# Redesigning a minibinder against an anti-anti-sigma factor

The starting design is a 70-residue minibinder that lays two helices across a largely helical face of its target, an anti-anti-sigma regulatory factor (an antagonist of an anti-sigma factor).

Target: MTKIAYPRVLVETIHGVTIANFADTEILNEEVIGEIDEQLQELIGGLGQADLLLNFREVRLMSSTMLAVLLKFARRVSAAQGRLKLCCIAPDLAQVFKITRFDRIFEIYDEESKALDSF

Starting design: PPPSPTERRLERLMRVLQRQMDEFIDDSLRRMRNGEELSGEEEEAALERFAGIGDRYFTARRRLQALRAQ

The binder's first helix runs from target Ile99 and the loop residue Arg101 toward Ile105 and Arg75. Its second helix covers target Ser64, Ala68, Leu71 and Lys72 and reaches Val96. The site thus mixes hydrophobic side chains with positively charged ones. All structures and binding effects here are computed, not measured, however believable they seem.

Each mutant is built on and compared with the current lead, initially the starting design.

## Q18R, I25V, L29A and M32D

Binder Gln18 hydrogen-bonds to the target's Ile99 backbone. Ile25 rests on target Arg101, Phe102 and Ile105, Leu29 on Arg104 and Ile105, and Met32 on Arg75. Once these replacements are made, the predicted interaction is severely undermined.

Asp32 forms a salt bridge with target Arg75, but Arg18 lacks the hydrogen bond, Val25 keeps only Ile105, and Ala29 loses contact. The new charge pair apparently cannot repay these losses.

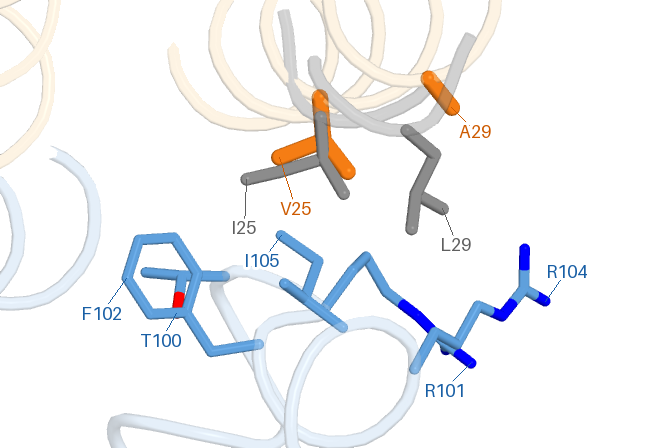
I25V and L29A near target Phe102, Arg104 and Ile105, with old side chains gray, new ones orange and target residues blue. Dashes in these pictures mark polar contacts in a single prediction; the text goes by what most predictions agree on, which may be fewer bonds.

## D22N, I25A, E43Q and F50R

Binder Asp22 pairs with target Arg101, and Glu43 with Arg75 and Arg76, while Ile25 and Phe50 both meet target Phe102. Relative to the current lead, this mutant's predicted affinity is greatly lowered.

No reliable bound arrangement emerges. Removing acids while putting a positive charge into a hydrophobic contact plausibly suits this site poorly.

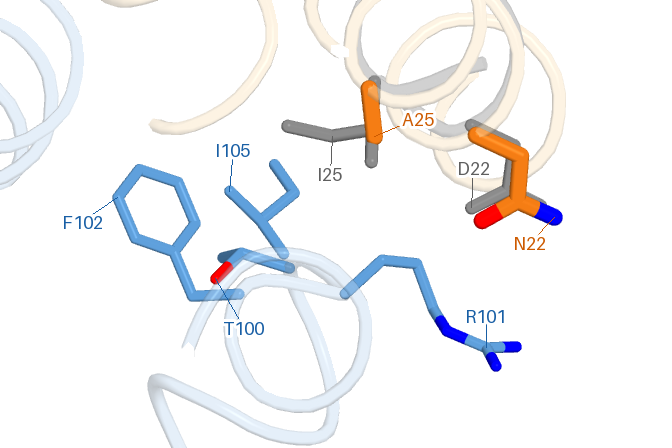
I25A and D22N near target Arg101, Phe102 and Ile105.

## Q18E, F24K and L29E

Binder Gln18 bonds to target Ile99, Phe24 covers Leu71, and Leu29 meets Arg104 and Ile105. When these replacements are introduced, the modelled complex is much weaker.

Glu29 gains a salt bridge to target Arg104, but Lys24 leaves Leu71 and Glu18 only grazes Ile99. Losing the aromatic contact and backbone bond probably outweighs the gain.

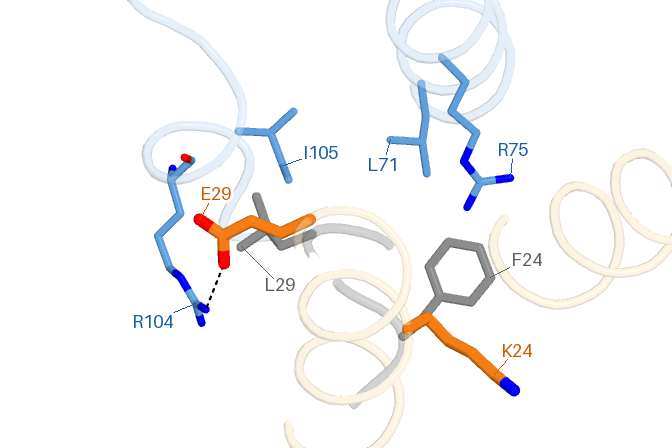
L29E and F24K near target Leu71, Arg104 and Ile105.

## I25V, L29A, E37R and E43L

Binder Ile25 and Leu29 share target Ile105, Glu37 skims Ala79, and Glu43 pairs with Arg75 and Arg76. Predicted binding after these replacements: sharply reduced.

Val25 keeps its predecessor's partners, and Arg37 remains peripheral. Ala29 scarcely reaches the target and Leu43 trades salt bridges for packing on Arg75, so either may contribute to the loss.

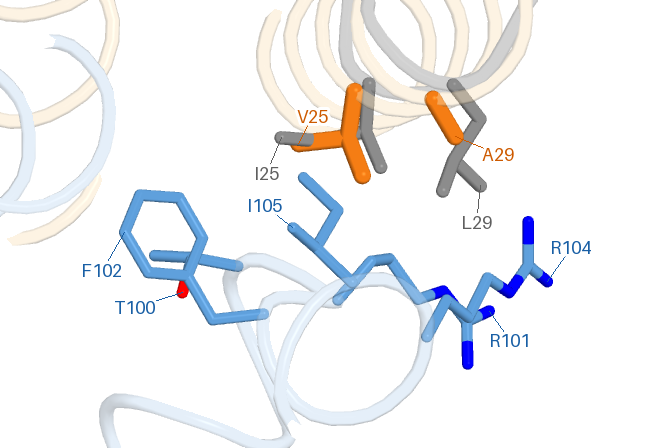
I25V and L29A beside target Arg101, Phe102, Arg104 and Ile105.

## D22R, I25V and S28M

Binder Asp22 pairs with target Arg101, Ile25 lies against Arg101, Phe102 and Ile105, and Ser28 hydrogen-bonds to Arg75. Once these replacements are made, the predicted interaction is strengthened, and the mutant becomes the current lead.

Arg22 hydrogen-bonds to the target backbone at Lys98 and Ile99 and lies along Thr100 and Arg101. Val25 retains the same partners, Met28 covers target Leu71 and Arg75, and binder Asp26 now pairs with Arg101. Together these gains seem to outweigh bringing two arginines close.

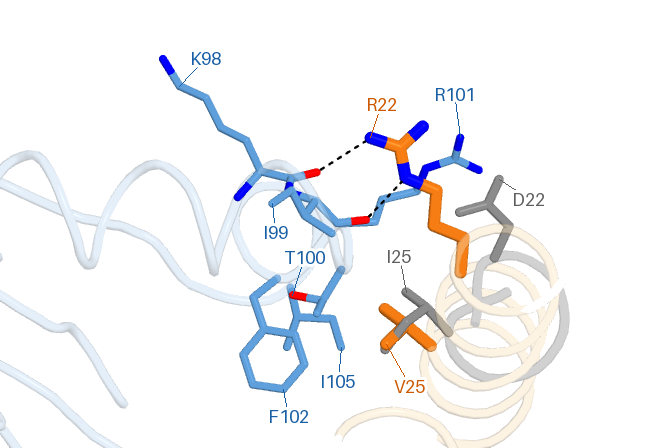
I25V and D22R near target Lys98, Ile99, Arg101 and Phe102.

## Q18E, F24L, L47Q and A51M

Binder Gln18 bonds to target Ile99, Phe24 meets Leu71, Leu47 sits among Ala68, Leu71 and Lys72, and the Ala51 backbone bonds to Ser64. With all four replaced, the expected affinity falls far below the current lead's.

The mutant cannot be placed confidently on the target. Polarity at position 47 and bulk at 51 are possible causes, though neither is isolated.

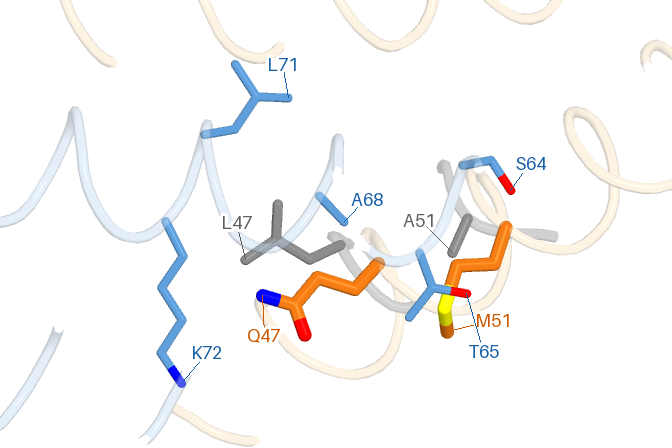
L47Q and A51M near target Ser64, Ala68, Leu71 and Lys72.

## R22D, V25I, M28L and L47Y

Binder Arg22 bonds to the target backbone, Val25 touches Phe102 and its neighbours, and Met28 and Leu47 share Leu71. When these replacements are introduced, the computed complex is weaker.

Asp22 recovers its salt bridge to target Arg101 but lacks the backbone bonds, which may be worth more. Leu28 preserves methionine's contacts, while Ile25 trades target Phe102 for Leu71 and Tyr47 loses Ala68.

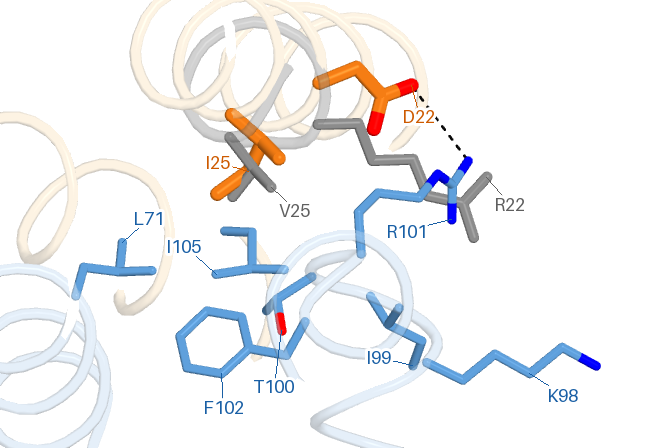
V25I and R22D near target Leu71, Lys98, Ile99 and Arg101.

## R22K, E43S and L47Y

Binder Arg22 bonds to target Lys98 and Ile99, Glu43 pairs with Arg75, and Leu47 reaches Ala68, Leu71 and Lys72. Predicted binding after these replacements: reduced.

Lys22 keeps a positive charge beside target Arg101 without the backbone bonds, suggesting that arginine's forked guanidinium group matters more than charge alone. Ser43 also disengages, and Tyr47 again misses target Ala68.

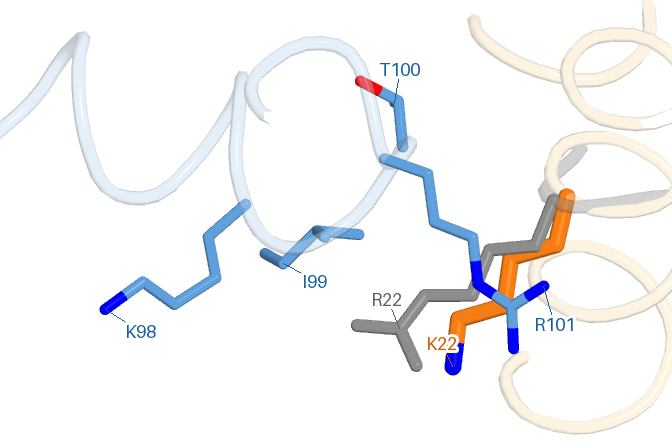
R22K beside target Lys98, Ile99, Thr100 and Arg101.

## R22S, M28S and R63E

Binder Arg22 holds the target backbone, Met28 spans Leu71 and Arg75, and Arg63 has no lasting partner. Once these replacements are made, the modelled interaction is undermined.

Ser22 only brushes target Arg101 and Arg104, Ser28 retains just Leu71, and Glu63 stays uninvolved. Serine is probably too short to reproduce arginine's bonds.

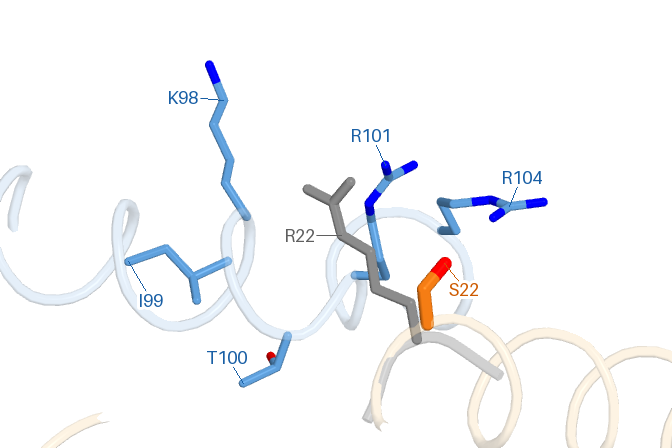
R22S near target Lys98, Ile99, Arg101 and Arg104.

## E11M, R12E, L29A and E36R

Consider these replacements at the margins: binder Leu29 now only grazes target Arg104, and Glu11, Arg12 and Glu36 make no persistent contact. Predicted affinity is raised, and all four pass into the current lead.

Ala29 settles against target Arg104, and binder Met32 gains Ala74 and Ile105. Alanine may allow a closer fit in this background, although L29A also appears in two much poorer mutants above. The other new residues remain off the target, so contacts cannot explain any part they play.

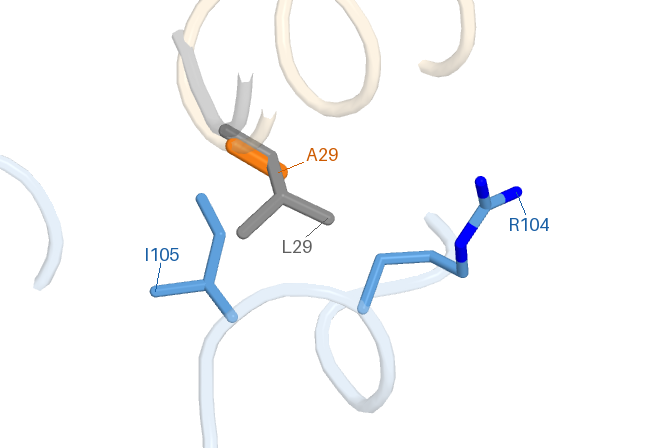
L29A beside target Arg104 and Ile105.

## E43R, L47D and R61E

Binder Glu43 pairs with target Arg75, Leu47 nestles among Ala68, Leu71 and Lys72, and Arg61 skims Gln95 and Ile99. When these replacements are introduced, the predicted complex is far weaker.

Its geometry is uncertain. Arg43 would plausibly repel target Arg75, while Asp47 would press a charge against nonpolar surface.

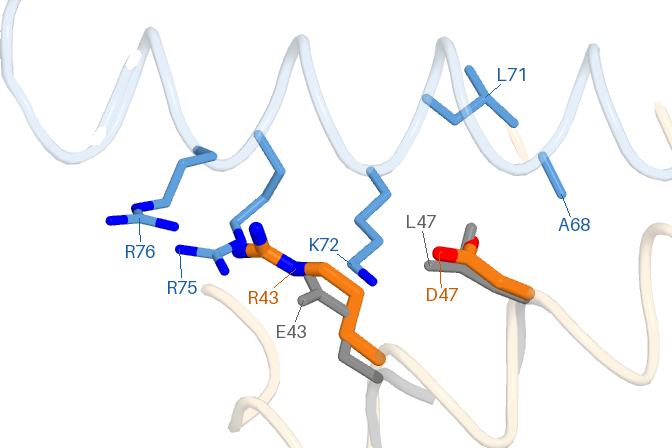
L47D and E43R, overlaid on the current lead's pose, near target Ala68, Leu71 and Arg75.

## Q18R, D26G, M28A and T59E

Binder Gln18 bonds to target Ile99, Asp26 pairs with Arg104, Met28 covers Leu71, Arg75 and Ile105, and Thr59 has no regular partner. Predicted binding after these replacements: essentially unchanged. The current lead stays.

Arg18 still rests on target Ile99, Gly26 and Ala28 make only glancing contact, and Glu59 remains free. New contacts from binder Val25 to target Thr100 and from Asp55 to Ser64 may compensate.

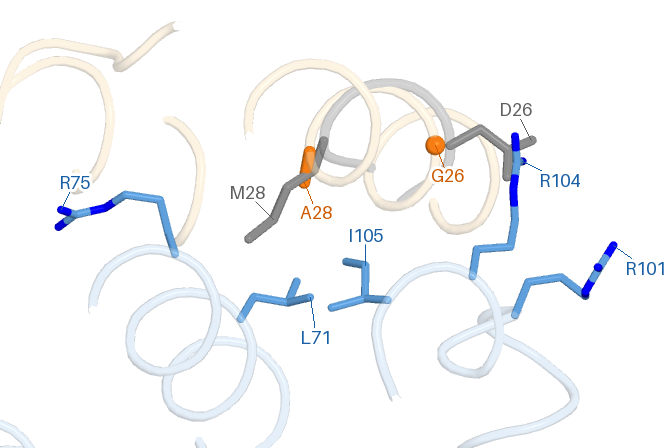
M28A and D26G near target Leu71, Arg75, Arg104 and Ile105.

## M21A, M32Y and L47I

Binder Met21 lies on target Thr100, Met32 on Ala74 and Ile105, and Leu47 on Ala68, Leu71 and Lys72. Once these replacements are made, the computed interaction is badly undermined.

No dependable binding mode is found, leaving the cause open. Lost packing at position 21 and altered branching at 47 are candidates.

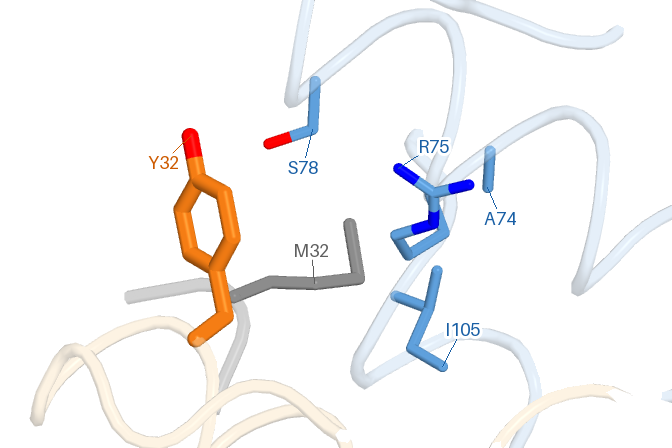
M32Y, overlaid on the current lead's pose, near target Ala74, Arg75, Ser78 and Ile105.

## R22H, E44G, F50L and R61Q

Binder Arg22 bonds to target Lys98 and Ile99, Phe50 contacts target Leu67, Ala68, Leu71 and Phe102, and Glu44 and Arg61 touch only lightly. Relative to the current lead, this mutant's expected affinity is greatly lowered.

His22 bonds to target Ile99 and Arg101 but loses Lys98, while Leu50 no longer reaches target Leu67 or Leu71. Gly44 and Gln61 offer little or no contact. Thinner central packing probably contributes to the decline.

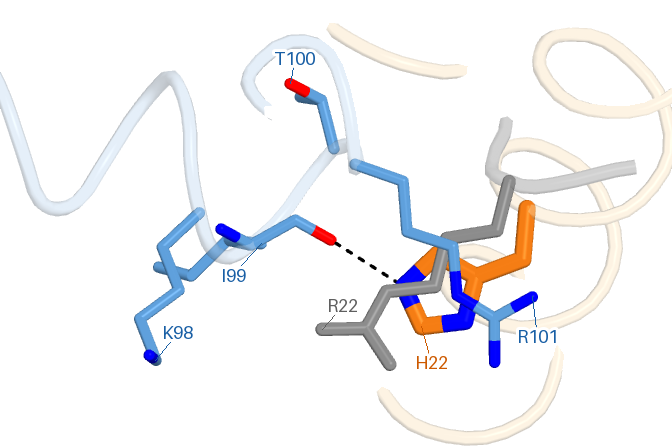
R22H beside target Lys98, Ile99, Thr100 and Arg101.

## Q18R, R22M, M28S and M32A

Binder Gln18 and Arg22 hydrogen-bond to the target backbone, while Met28 and Met32 share Ile105. When these replacements are introduced, the modelled complex is much weaker.

Arg18 and Met22 touch target Ile99 and Arg101, respectively, without those bonds, and Ser28 and Ala32 lose contact. The first helix appears to give up polar and hydrophobic anchors together.

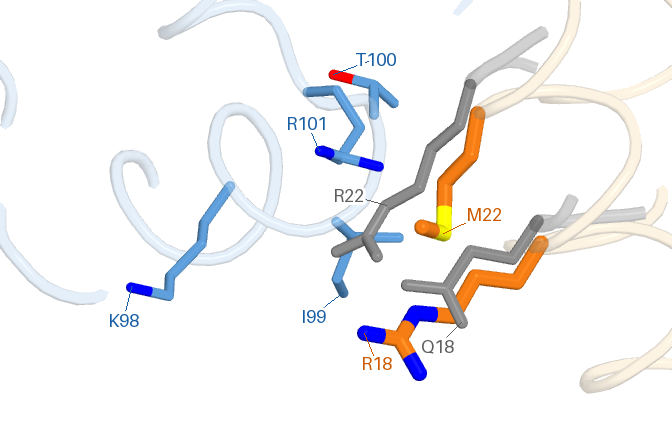
R22M and Q18R near target Lys98, Ile99 and Arg101.

## D26G, M28A, M32Y and L67V

Binder Asp26 pairs with target Arg104, Met28 covers Leu71, Arg75 and Ile105, and Met32 meets Ala74 and Ile105. The binder's own Leu67 lies outside the interface. Predicted binding after these replacements: about the same, so the current lead is kept.

Gly26 and Ala28 hardly reach the target, and Val67 stays clear. Tyr32 lies against target Ala74, Arg75 and Ile105, hydrogen-bonds to the Leu71 backbone, and bonds through its own backbone to Ser78, perhaps offsetting the losses.

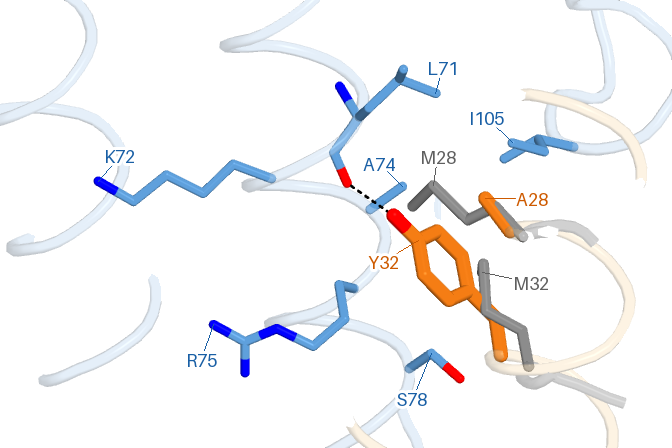
M32Y and M28A near target Leu71, Ala74, Arg75, Ser78 and Ile105.

## M21S, F50Y, A51N and G54T

Binder Met21 rests on target Thr100, Phe50 spans the hydrophobic patch that includes Phe102, the Ala51 backbone bonds to Ser64, and Gly54 skims that serine. Once these replacements are made, the predicted interaction is severely undermined.

Ser21 nearly loses target Thr100, Tyr50 loses Phe102, Asn51 bonds to Thr65 instead, and Thr54 makes only faint contacts. Binder Asp55 also loses its backbone bond to Ser64, suggesting that the larger side chains shift the second helix.

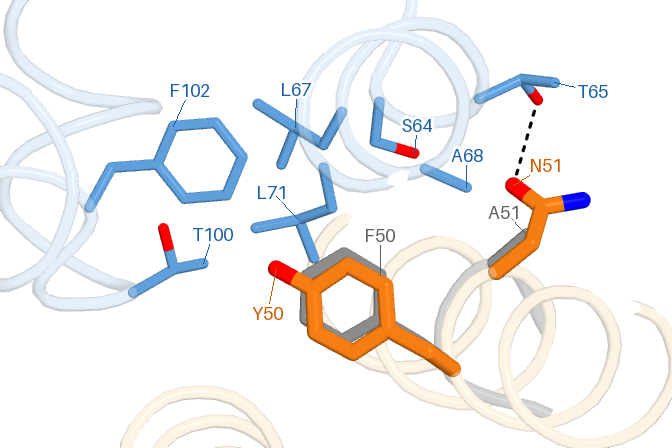
F50Y and A51N near target Ser64, Thr65, Leu71 and Phe102.

## The final design and what the target wants

The best design carries E11M, R12E, D22R, I25V, S28M, L29A and E36R. It is predicted to bind better than the starting design, with a confidently modelled interface.

Final design: PPPSPTERRLMELMRVLQRQMREFVDDMARRMRNGRELSGEEEEAALERFAGIGDRYFTARRRLQALRAQ

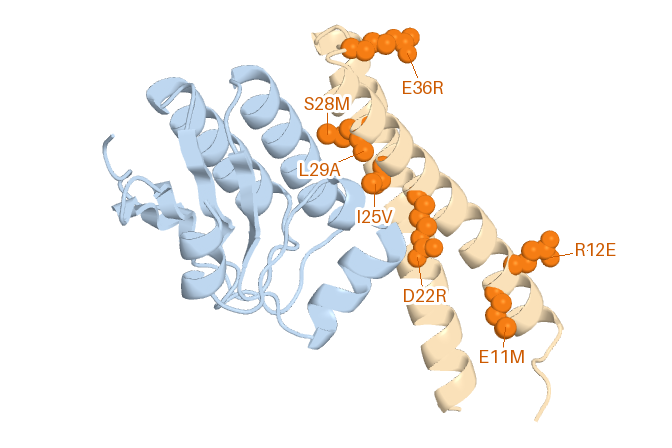
The whole final complex, with the target pale blue, the binder pale orange and side chains that differ from the start as orange spheres.

Because replacements always come in groups, preferences at single positions are inferences. The predictions favor a hydrophobic centre, with binder Leu47 against target Ala68, Leu71 and Lys72, and Phe50 bridging to Phe102. Every mutant altering either fares worse, even with similar side chains. Binder Met21, Phe24 and Val25 extend this packing over target Thr100, Leu71 and Ile105.

Around that centre, they favor arginine at binder position 22 for the target backbone at Lys98 and Ile99, glutamate at 43 for Arg75, and a large residue, methionine or tyrosine, at 32 for Ala74 and Ile105. Small residues at 51 and 54 appear to keep the binder backbone near target Ser64. Binder positions 18, 26 and 28 tolerate some change, and alanine at 29 depends on its background.

The predictions argue against charged or polar residues in the hydrophobic centre, bulk beside target Ser64, loss of the acid facing Arg75, and trading backbone hydrogen bonds or close packing for a new salt bridge.